# An antibody Fv against a UPF0235 protein

The binder covers a patch of helices and neighbouring loops where nonpolar side chains lie among charged ones. This surface belongs to UPF0235 protein C00003105_00029, from the unclassified ANME-2 cluster.

Target sequence: MTITDAVKKSSNGVIIDLEVIPESKNVKIISGYNPWRKRITVKLTQPPQKGKANKQLINELSKILMVSESDITLISGQTSHKKTVLIKGMDVKQVLDLLKVFCYE

Starting Fv: VH: EVQLVQSGAEVKKPGESLKISCKGSGYSLTDDAIGWVRQMPGKGLEWMGVILPGYSKARYSPSFQGQVTISADKSISTAYLQWSSLKASDTAMYYCARHDLSDEDEGYNYAFDVWGKGTTVTVSS VL: QSVLTQPPSASGTPGQRVTISCSGSSSNIGISNVYWYQQLPGTAPKLFIYRNNERPSGVPDRFSGSKSGTSASLAISGLRSEDEADYYCAALDQSLITYVFGTGTKVTVL

Modelled complex:
Amino acid sequence: MTITDAVKKSSNGVIIDLEVIPESKNVKIISGYNPWRKRITVKLTQPPQKGKANKQLINELSKILMVSESDITLISGQTSHKKTVLIKGMDVKQVLDLLKVFCYE
Amino acid sequence: EVQLVQSGAEVKKPGESLKISCKGSGYSLTDDAIGWVRQMPGKGLEWMGVILPGYSKARYSPSFQGQVTISADKSISTAYLQWSSLKASDTAMYYCARHDLSDEDEGYNYAFDVWGKGTTVTVSS
Amino acid sequence: QSVLTQPPSASGTPGQRVTISCSGSSSNIGISNVYWYQQLPGTAPKLFIYRNNERPSGVPDRFSGSKSGTSASLAISGLRSEDEADYYCAALDQSLITYVFGTGTKVTVL
Repeated sequence: MTITDAVKKSSNGVIIDLEVIPESKNVKIISGYNPWRKRITVKLTQPPQKGKANKQLINELSKILMVSESDITLISGQTSHKKTVLIKGMDVKQVLDLLKVFCYE
Repeated sequence: EVQLVQSGAEVKKPGESLKISCKGSGYSLTDDAIGWVRQMPGKGLEWMGVILPGYSKARYSPSFQGQVTISADKSISTAYLQWSSLKASDTAMYYCARHDLSDEDEGYNYAFDVWGKGTTVTVSS
Repeated sequence: QSVLTQPPSASGTPGQRVTISCSGSSSNIGISNVYWYQQLPGTAPKLFIYRNNERPSGVPDRFSGSKSGTSASLAISGLRSEDEADYYCAALDQSLITYVFGTGTKVTVL
């Protein structure tokens, strides 16, 4: 299973394509990979209701990538399980390296 | 071929500072994460923290946050572990070990596949 | 302060099977891969098992790993005198975003 197709260069940083499963027992930022949609499956504990799961996603990504939450923007999927985030100030290799060390399974 | 070469044994007194090193031999550390592991005499392994030398990003175990500084100088392929004021309880063996982030086997990347031989630190009055 | 719990010791005679348990939690072993390290006396640890049950090149196939729920196990079949060492499990704790080692198990060959 490879997540590299879900992490892409953008003019403003790095884009990560995600599928979020809210209200899980545990947080798991890489809980799987959807090869047809090329999205990383993410388990979050917060409910899907307005903004709660989204806030948790940004918080958890900021911890793993060691950047400020203000450097992470949810650019699509505010109300959808299919989400895309933009990470400012990083490149693809740096994002993948941090995911490899801290959460990838 | 790939080796992590650690600095020599240290005998120190409480209150003294110390910086020990871990140098990549035969390659650059910029594609690695370098972890530091403490082993107190007769005890088990304790993960202290990790640095990604290519990005100068370090993360610490909660037990060691604020107790040590982990750093790197990528221009000489060297990671460091540093104390500002040693305690007798810092007496231990200190290993560095790597995660090979360039390996295409992504599950293998999470492993410490290469270890230094360790640096013995003795702190006594 | 996260730690994986192992029995402090295990023993067997040459040729026996020895198993070492490793008990964790839902935030580490429950959702992360388990790694095993062998530490021979006076030496640095060596990777013996990665990704729960895979062996690096050079590790004998009599070493096998498994994982179920929040626990993992290392089995040594056909125990040999050179297997006398300390064995540590390890896993990423995804709640703390830290790598954690087990308490270690001393294997003695009788």

Numbering runs sequentially along each chain. All structures and binding effects here are computed, and would need experiments to confirm them. Each variant is compared with the reference, the best design so far.

## Heavy T30→A, light N33→R and light I97→G

Problem: Do these substitutions strengthen binding to the target?

Solution: No, predicted binding gets much weaker. In the reference, heavy T30 grazes target K93, light N33 rests against target E105, and light I97 in CDR-L3 lies on target K63 and F102. Glycine would remove that last packing, but the variant cannot be placed reliably, so the cause stays open.

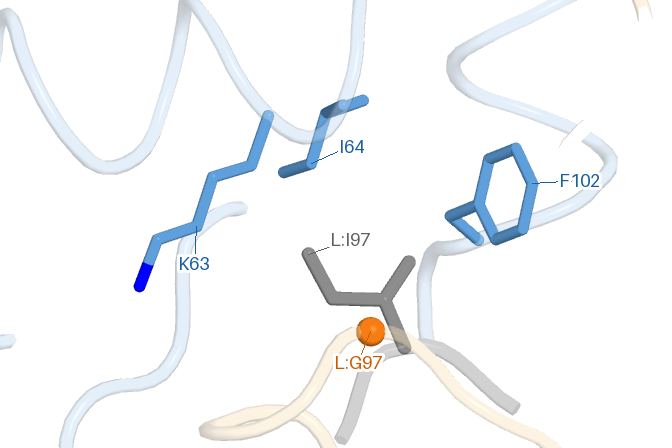
Light I97→G near target K63, I64 and F102, with the old side chain gray, the new one orange and target residues blue. In every panel, a dashed line is a polar contact in that particular model; only those that persist from model to model count as bonds in the text.

## Heavy L52→P, light S26→A and light L92→T

Problem: Would this variant bind less well than the reference?

Solution: Yes, far less well, by prediction. Heavy L52 in CDR-H2 originally meets target D97, L98 and V101, light S26 hydrogen-bonds to target N26, and light L92 touches target F102. Losing both leucines plausibly strips away nonpolar contact, though no dependable structure emerges to show it.

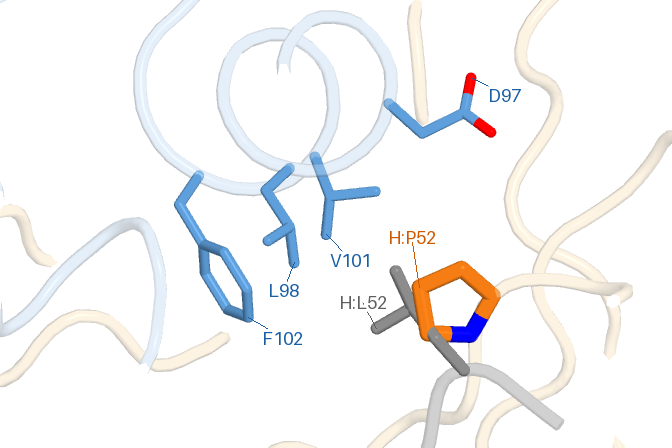
Heavy L52→P beside target D97, L98, V101 and F102.

## Heavy L101→K, light S32→N and light I97→W

Problem: Any binding penalty from this combination?

Solution: Yes, a large predicted penalty. In the reference, heavy L101 in CDR-H3 sits against target D97 and V101, while light S32 only brushes target E105. Lysine brings charge toward the valine, and tryptophan may be too bulky at light 97. With no trustworthy bound arrangement, both ideas remain guesses.

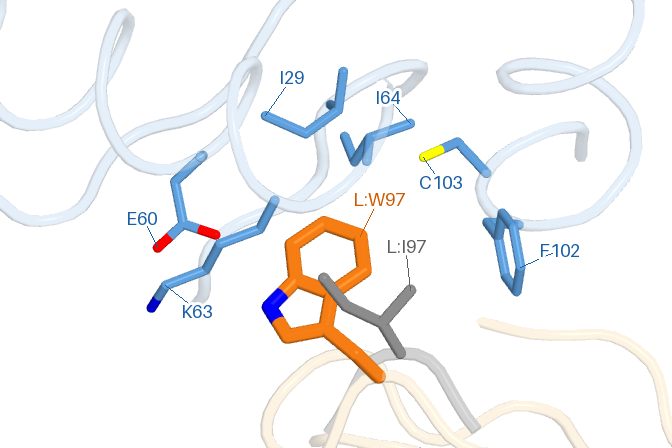
Light I97→W among target residues including K63, I64 and F102.

## Heavy D31→N, heavy Y110→F and light S26→A

Problem: What happens to binding if we go with these substitutions?

Solution: Very little; the prediction is roughly unchanged. Heavy 31 in CDR-H1 trades its salt bridge to target K93 for a hydrogen bond. Without its hydroxyl, heavy 110 loses a bond to the target Y104 backbone and settles against target V101. Light 26 gives up its bond to target N26. Together, these polar details appear expendable.

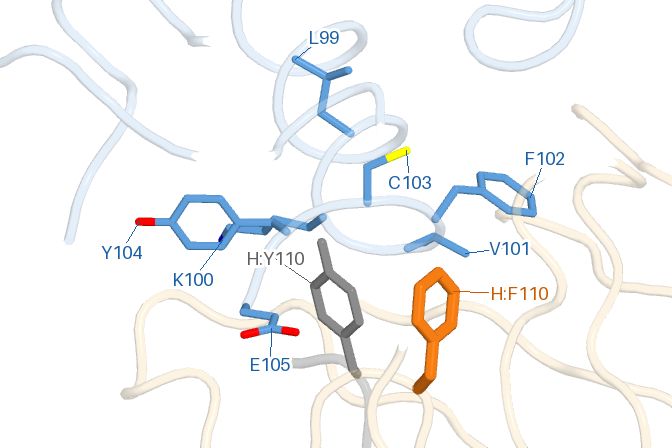
Heavy Y110→F along target residues L99 to E105.

## Light L92→R

Problem: Would light L92→R leave the Fv binding any differently from the reference?

Solution: Yes, it is predicted to bind more strongly, and becomes the new reference. Like leucine, arginine at this CDR-L3 position lies against target F102. It also forms a salt bridge with target E105 and hydrogen-bonds to the backbone of target K100, V101 and Y104. Its long stem probably preserves packing while its positive tip suits the carbonyls exposed where the helix ends.

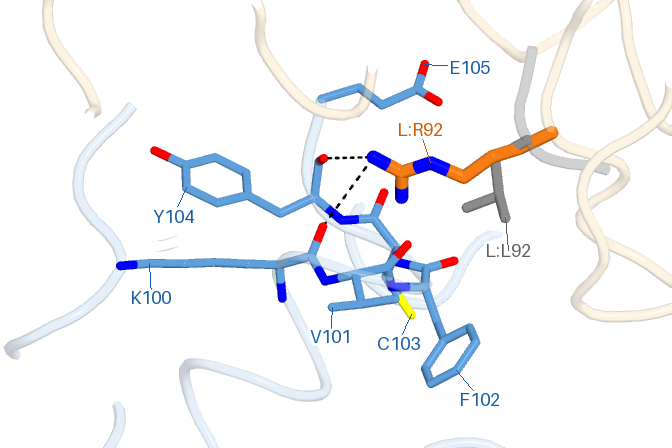
Light L92→R beside target residues K100 to E105.

## Light Q94→R

Problem: Does light Q94→R strengthen binding?

Solution: No, computed binding stays about the same. The CDR-L3 glutamine hardly reaches the target, whereas arginine pairs with target E105 and bonds to the target C103 backbone. However, it approaches the positive target K28, to which light I31 loses its backbone hydrogen bond. Gains and costs may cancel.

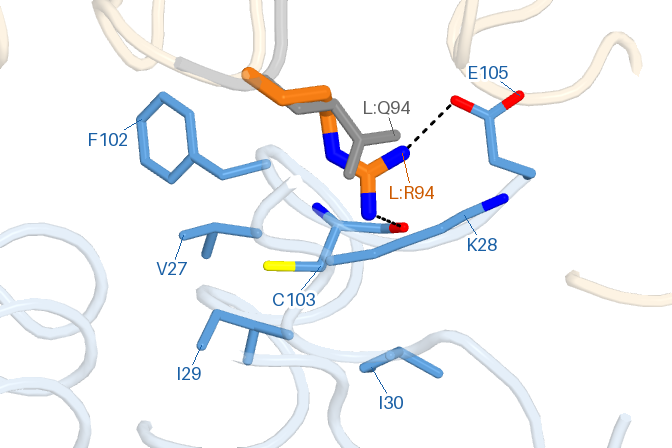
Light Q94→R near target K28, C103 and E105.

## Heavy H99→I, G107→D and A111→G

Problem: Would this CDR-H3 variant bind less well than the reference?

Solution: No, it is expected to bind better, and takes over as the reference, retaining light R92. None of these positions holds a steady target contact before or after. Elsewhere, heavy Y108 and light Q94 gain hydrogen bonds to the backbones of target E105 and I29, respectively, while light R92 loses its bond to target Y104. A change in loop shape could be responsible, but no single substitution can be credited.

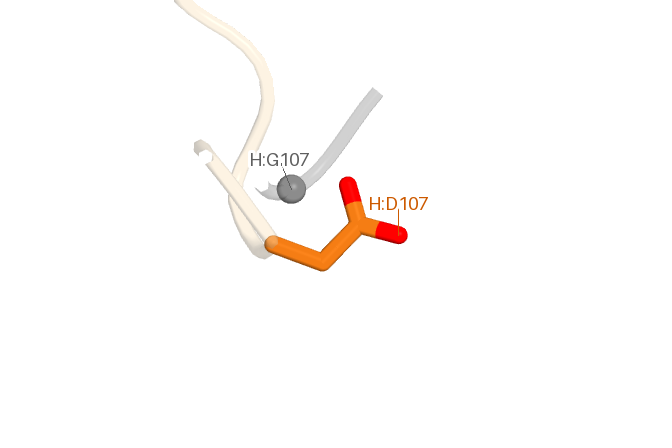
Heavy G107→D, with the old binder laid onto the new pose and no target residue near enough to draw.

## Heavy A58→T, heavy E104→D and light R92→L

Problem: Any binding penalty from these substitutions?

Solution: None is predicted, and no bonus either. Leucine surrenders arginine's polar bonds but stays against target F102. Heavy 104 shifts its salt bridge from target K100 to K93, which heavy D31 releases, and heavy 58 remains marginal. Rearranged contacts may compensate, so arginine's advantage seems to depend on context. The reference keeps light R92.

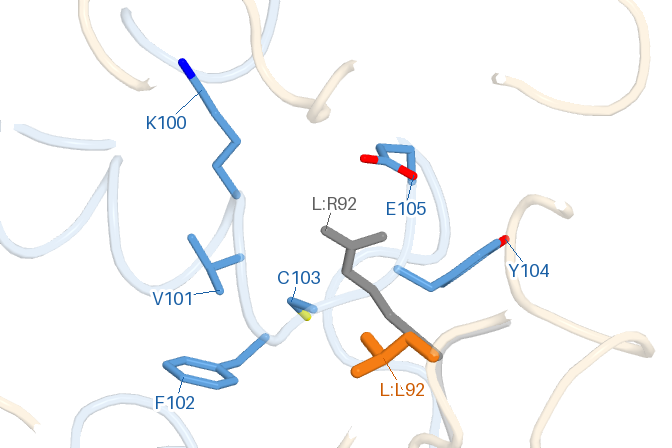
Light R92→L beside target residues K100 to E105.

## Heavy E104→D

Problem: What happens to binding with heavy E104→D alone?

Solution: Nothing really; modelled binding is roughly unchanged. Either acid at this CDR-H3 position forms a salt bridge with target K100, suggesting that the loop accommodates the shorter reach.

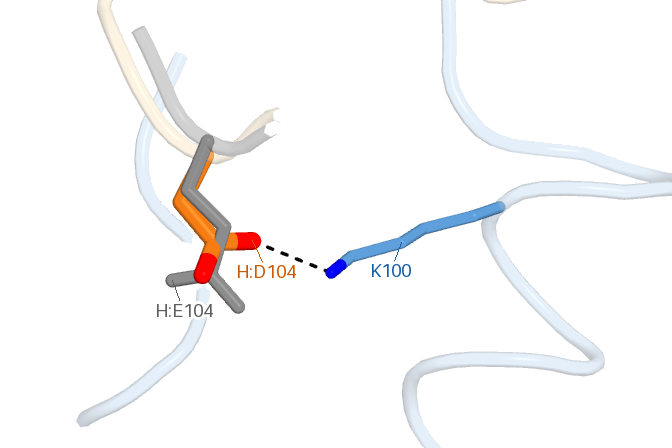
Heavy E104→D with target K100.

## Light I31→V

Problem: Would light I31→V make the Fv bind any differently?

Solution: No, essentially no differently in the prediction. The CDR-L1 isoleucine leans on target K28 and bonds to it through its own backbone. Valine meets target N26 instead, and light Y99 picks up target V101, apparently an even exchange.

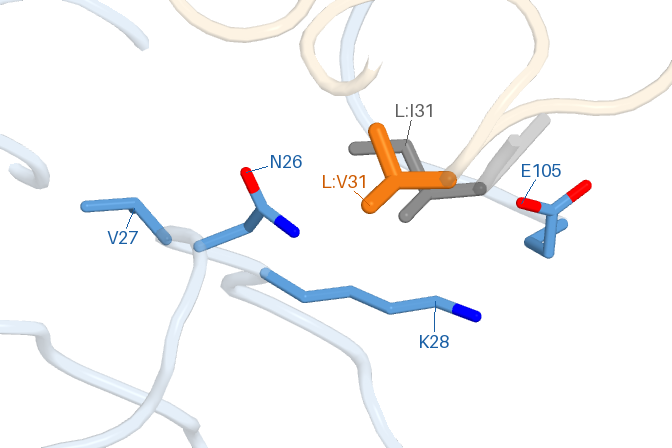
Light I31→V near target N26, V27, K28 and E105.

## Light S32→G, N33→D and I97→T

Problem: Does this combination strengthen binding?

Solution: No, computed binding gets far weaker. Light N33 hydrogen-bonds to target E105, but aspartate scarcely touches it, perhaps through charge repulsion. Threonine at light 97 loses hold of target K63, I64 and F102, while light 32 stays peripheral. Either loss could matter, as could the broken salt bridge between heavy E104 and target K100.

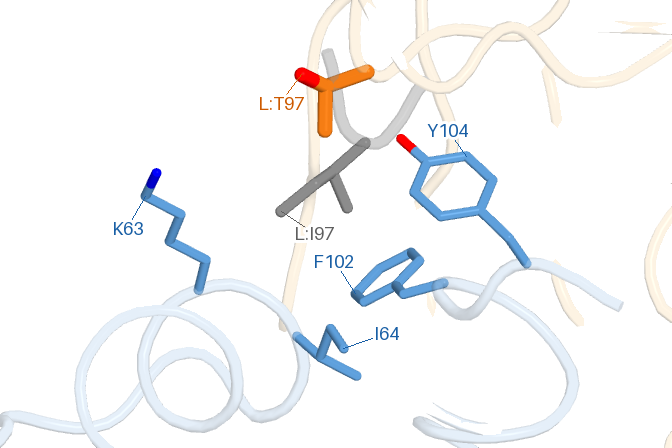
Light I97→T with target K63, I64, F102 and Y104.

## Heavy A58→T

Problem: Would the heavy A58→T variant bind less well than the reference?

Solution: No, it is predicted to bind about as well. Both side chains at this CDR-H2 position merely skim target M66, so the added hydroxyl seems to offer little.

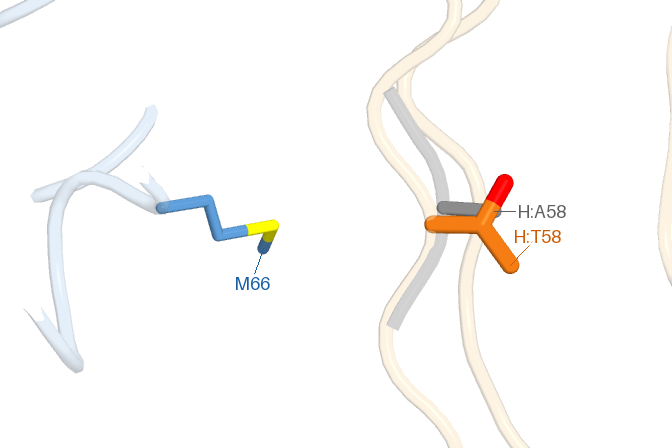
Heavy A58→T beside target M66.

## Heavy S56→G

Problem: Any binding penalty from heavy S56→G?

Solution: None is expected, nor any bonus. Neither residue keeps contact with the target, and CDR-H2 appears to tolerate glycine's flexibility here.

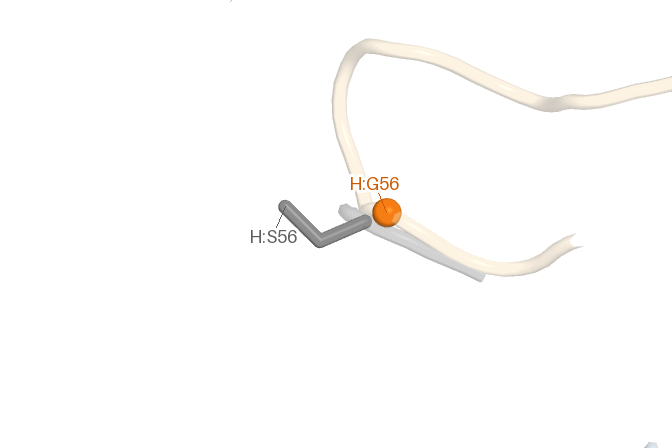
Heavy S56→G, with no target residue close enough to show.

## Heavy Y55→N

Problem: What happens to binding if we go with heavy Y55→N?

Solution: Predicted binding hardly moves. The CDR-H2 tyrosine hydrogen-bonds to target K93 and D97 and rests on target Q94 and D97. Asparagine keeps only the contact with Q94. The contacts do not explain why this costs so little.

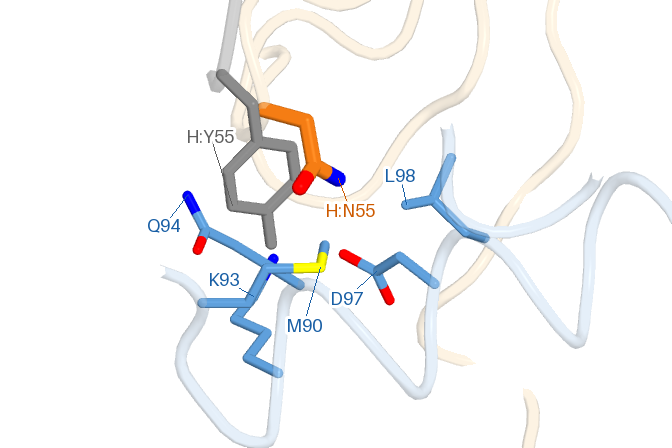
Heavy Y55→N near target M90, K93, Q94, D97 and L98.

## Light I97→N

Problem: Would light I97→N leave the Fv binding any differently?

Solution: Yes, much more weakly, by prediction. Isoleucine nestles against target K63, I64 and F102, whereas asparagine only grazes F102. Heavy-chain contacts shift too, with heavy L101 and E104 losing their bonds to target K100. Asparagine is similar in size but polar, so this lone substitution suggests that the site needs a hydrophobic side chain.

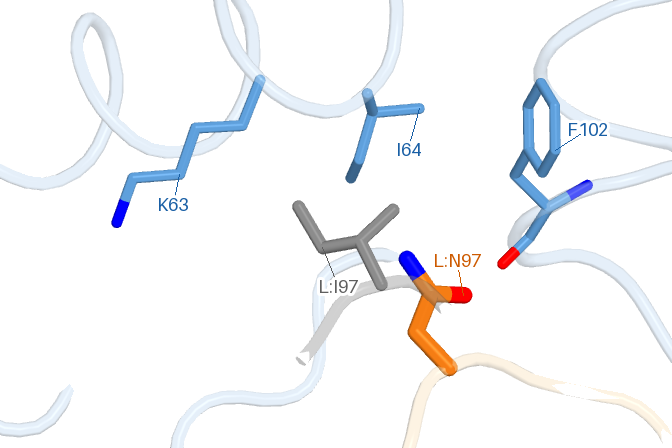
Light I97→N beside target K63, I64 and F102.

## Heavy D31→L, V50→P and L52→V

Problem: Do these substitutions strengthen binding?

Solution: No, modelled binding weakens greatly. Heavy 31 loses its salt bridge to target K93, and the shorter valine at heavy 52 withdraws from target D97, L98 and V101. Proline at heavy 50 retains target F102 and adds V101, but might strain the binder's backbone. Their separate effects are unknown.

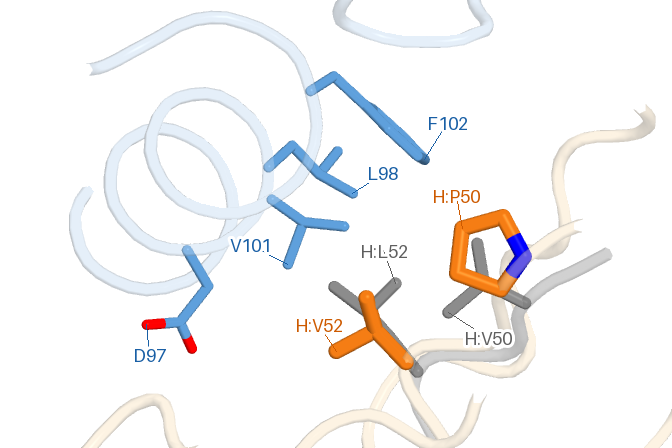
Heavy L52→V and V50→P with target D97, L98, V101 and F102.

## Heavy Y55→N, heavy L101→Q and light I97→Q

Problem: Would this variant bind less well than the reference?

Solution: Yes, it is predicted to bind far less well, and no reliable complex emerges. Since heavy Y55→N is tolerated alone, suspicion falls on the glutamines. They replace the nonpolar side chains that meet target V101 from heavy 101, and target I64 and F102 from light 97.

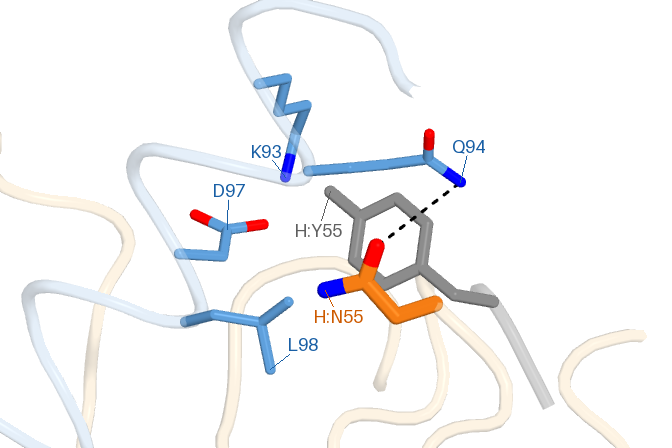
Heavy Y55→N near target K93, Q94, D97 and L98.

## The resulting design and the target's preferences

The best design carries light L92→R with heavy H99→I, G107→D and A111→G. It is predicted to bind far better than the starting Fv, with moderate confidence in the modelled interface.

Final Fv: VH: EVQLVQSGAEVKKPGESLKISCKGSGYSLTDDAIGWVRQMPGKGLEWMGVILPGYSKARYSPSFQGQVTISADKSISTAYLQWSSLKASDTAMYYCARIDLSDEDEDYNYGFDVWGKGTTVTVSS VL: QSVLTQPPSASGTPGQRVTISCSGSSSNIGISNVYWYQQLPGTAPKLFIYRNNERPSGVPDRFSGSKSGTSASLAISGLRSEDEADYYCAARDQSLITYVFGTGTKVTVL

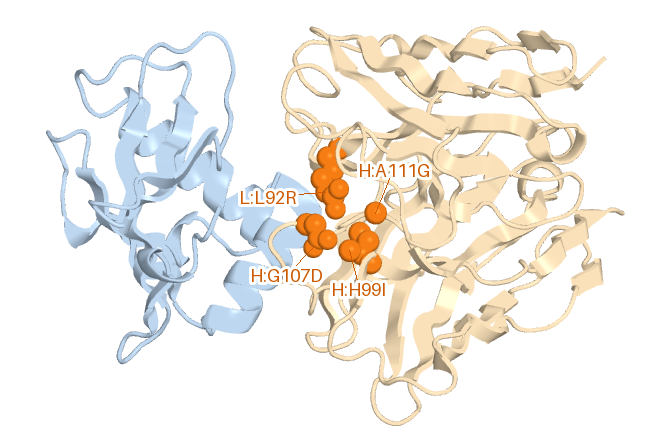
The final complex, with the target pale blue, the binder pale orange and side chains that differ from the start as orange spheres.

The predictions favor hydrophobic cover over target I64, L98, V101 and F102. The clearest case is isoleucine at light 97, since every variant replacing it fares much worse. Heavy V50, L52 and L101 complete that cover, although they are tested only in combinations.

At the helix end, the predictions favor arginine at light 92, which reaches the target backbone and E105, though leucine does about as well in one combination. Light N33 and heavy Y108 also hydrogen-bond to target E105, while the acidic heavy D31 and E104 face target K93 and K100. Heavy I99, D107 and G111 are favored as a set, possibly for shaping CDR-H3.

Heavy 55, 56 and 58 and light 31 and 94 tolerate the substitutions tried, without gain. The predictions argue against a polar residue at light 97 and, less certainly, against glycine or tryptophan there, proline at heavy 50 or 52, polar or charged residues at heavy 101, and an acid facing target E105.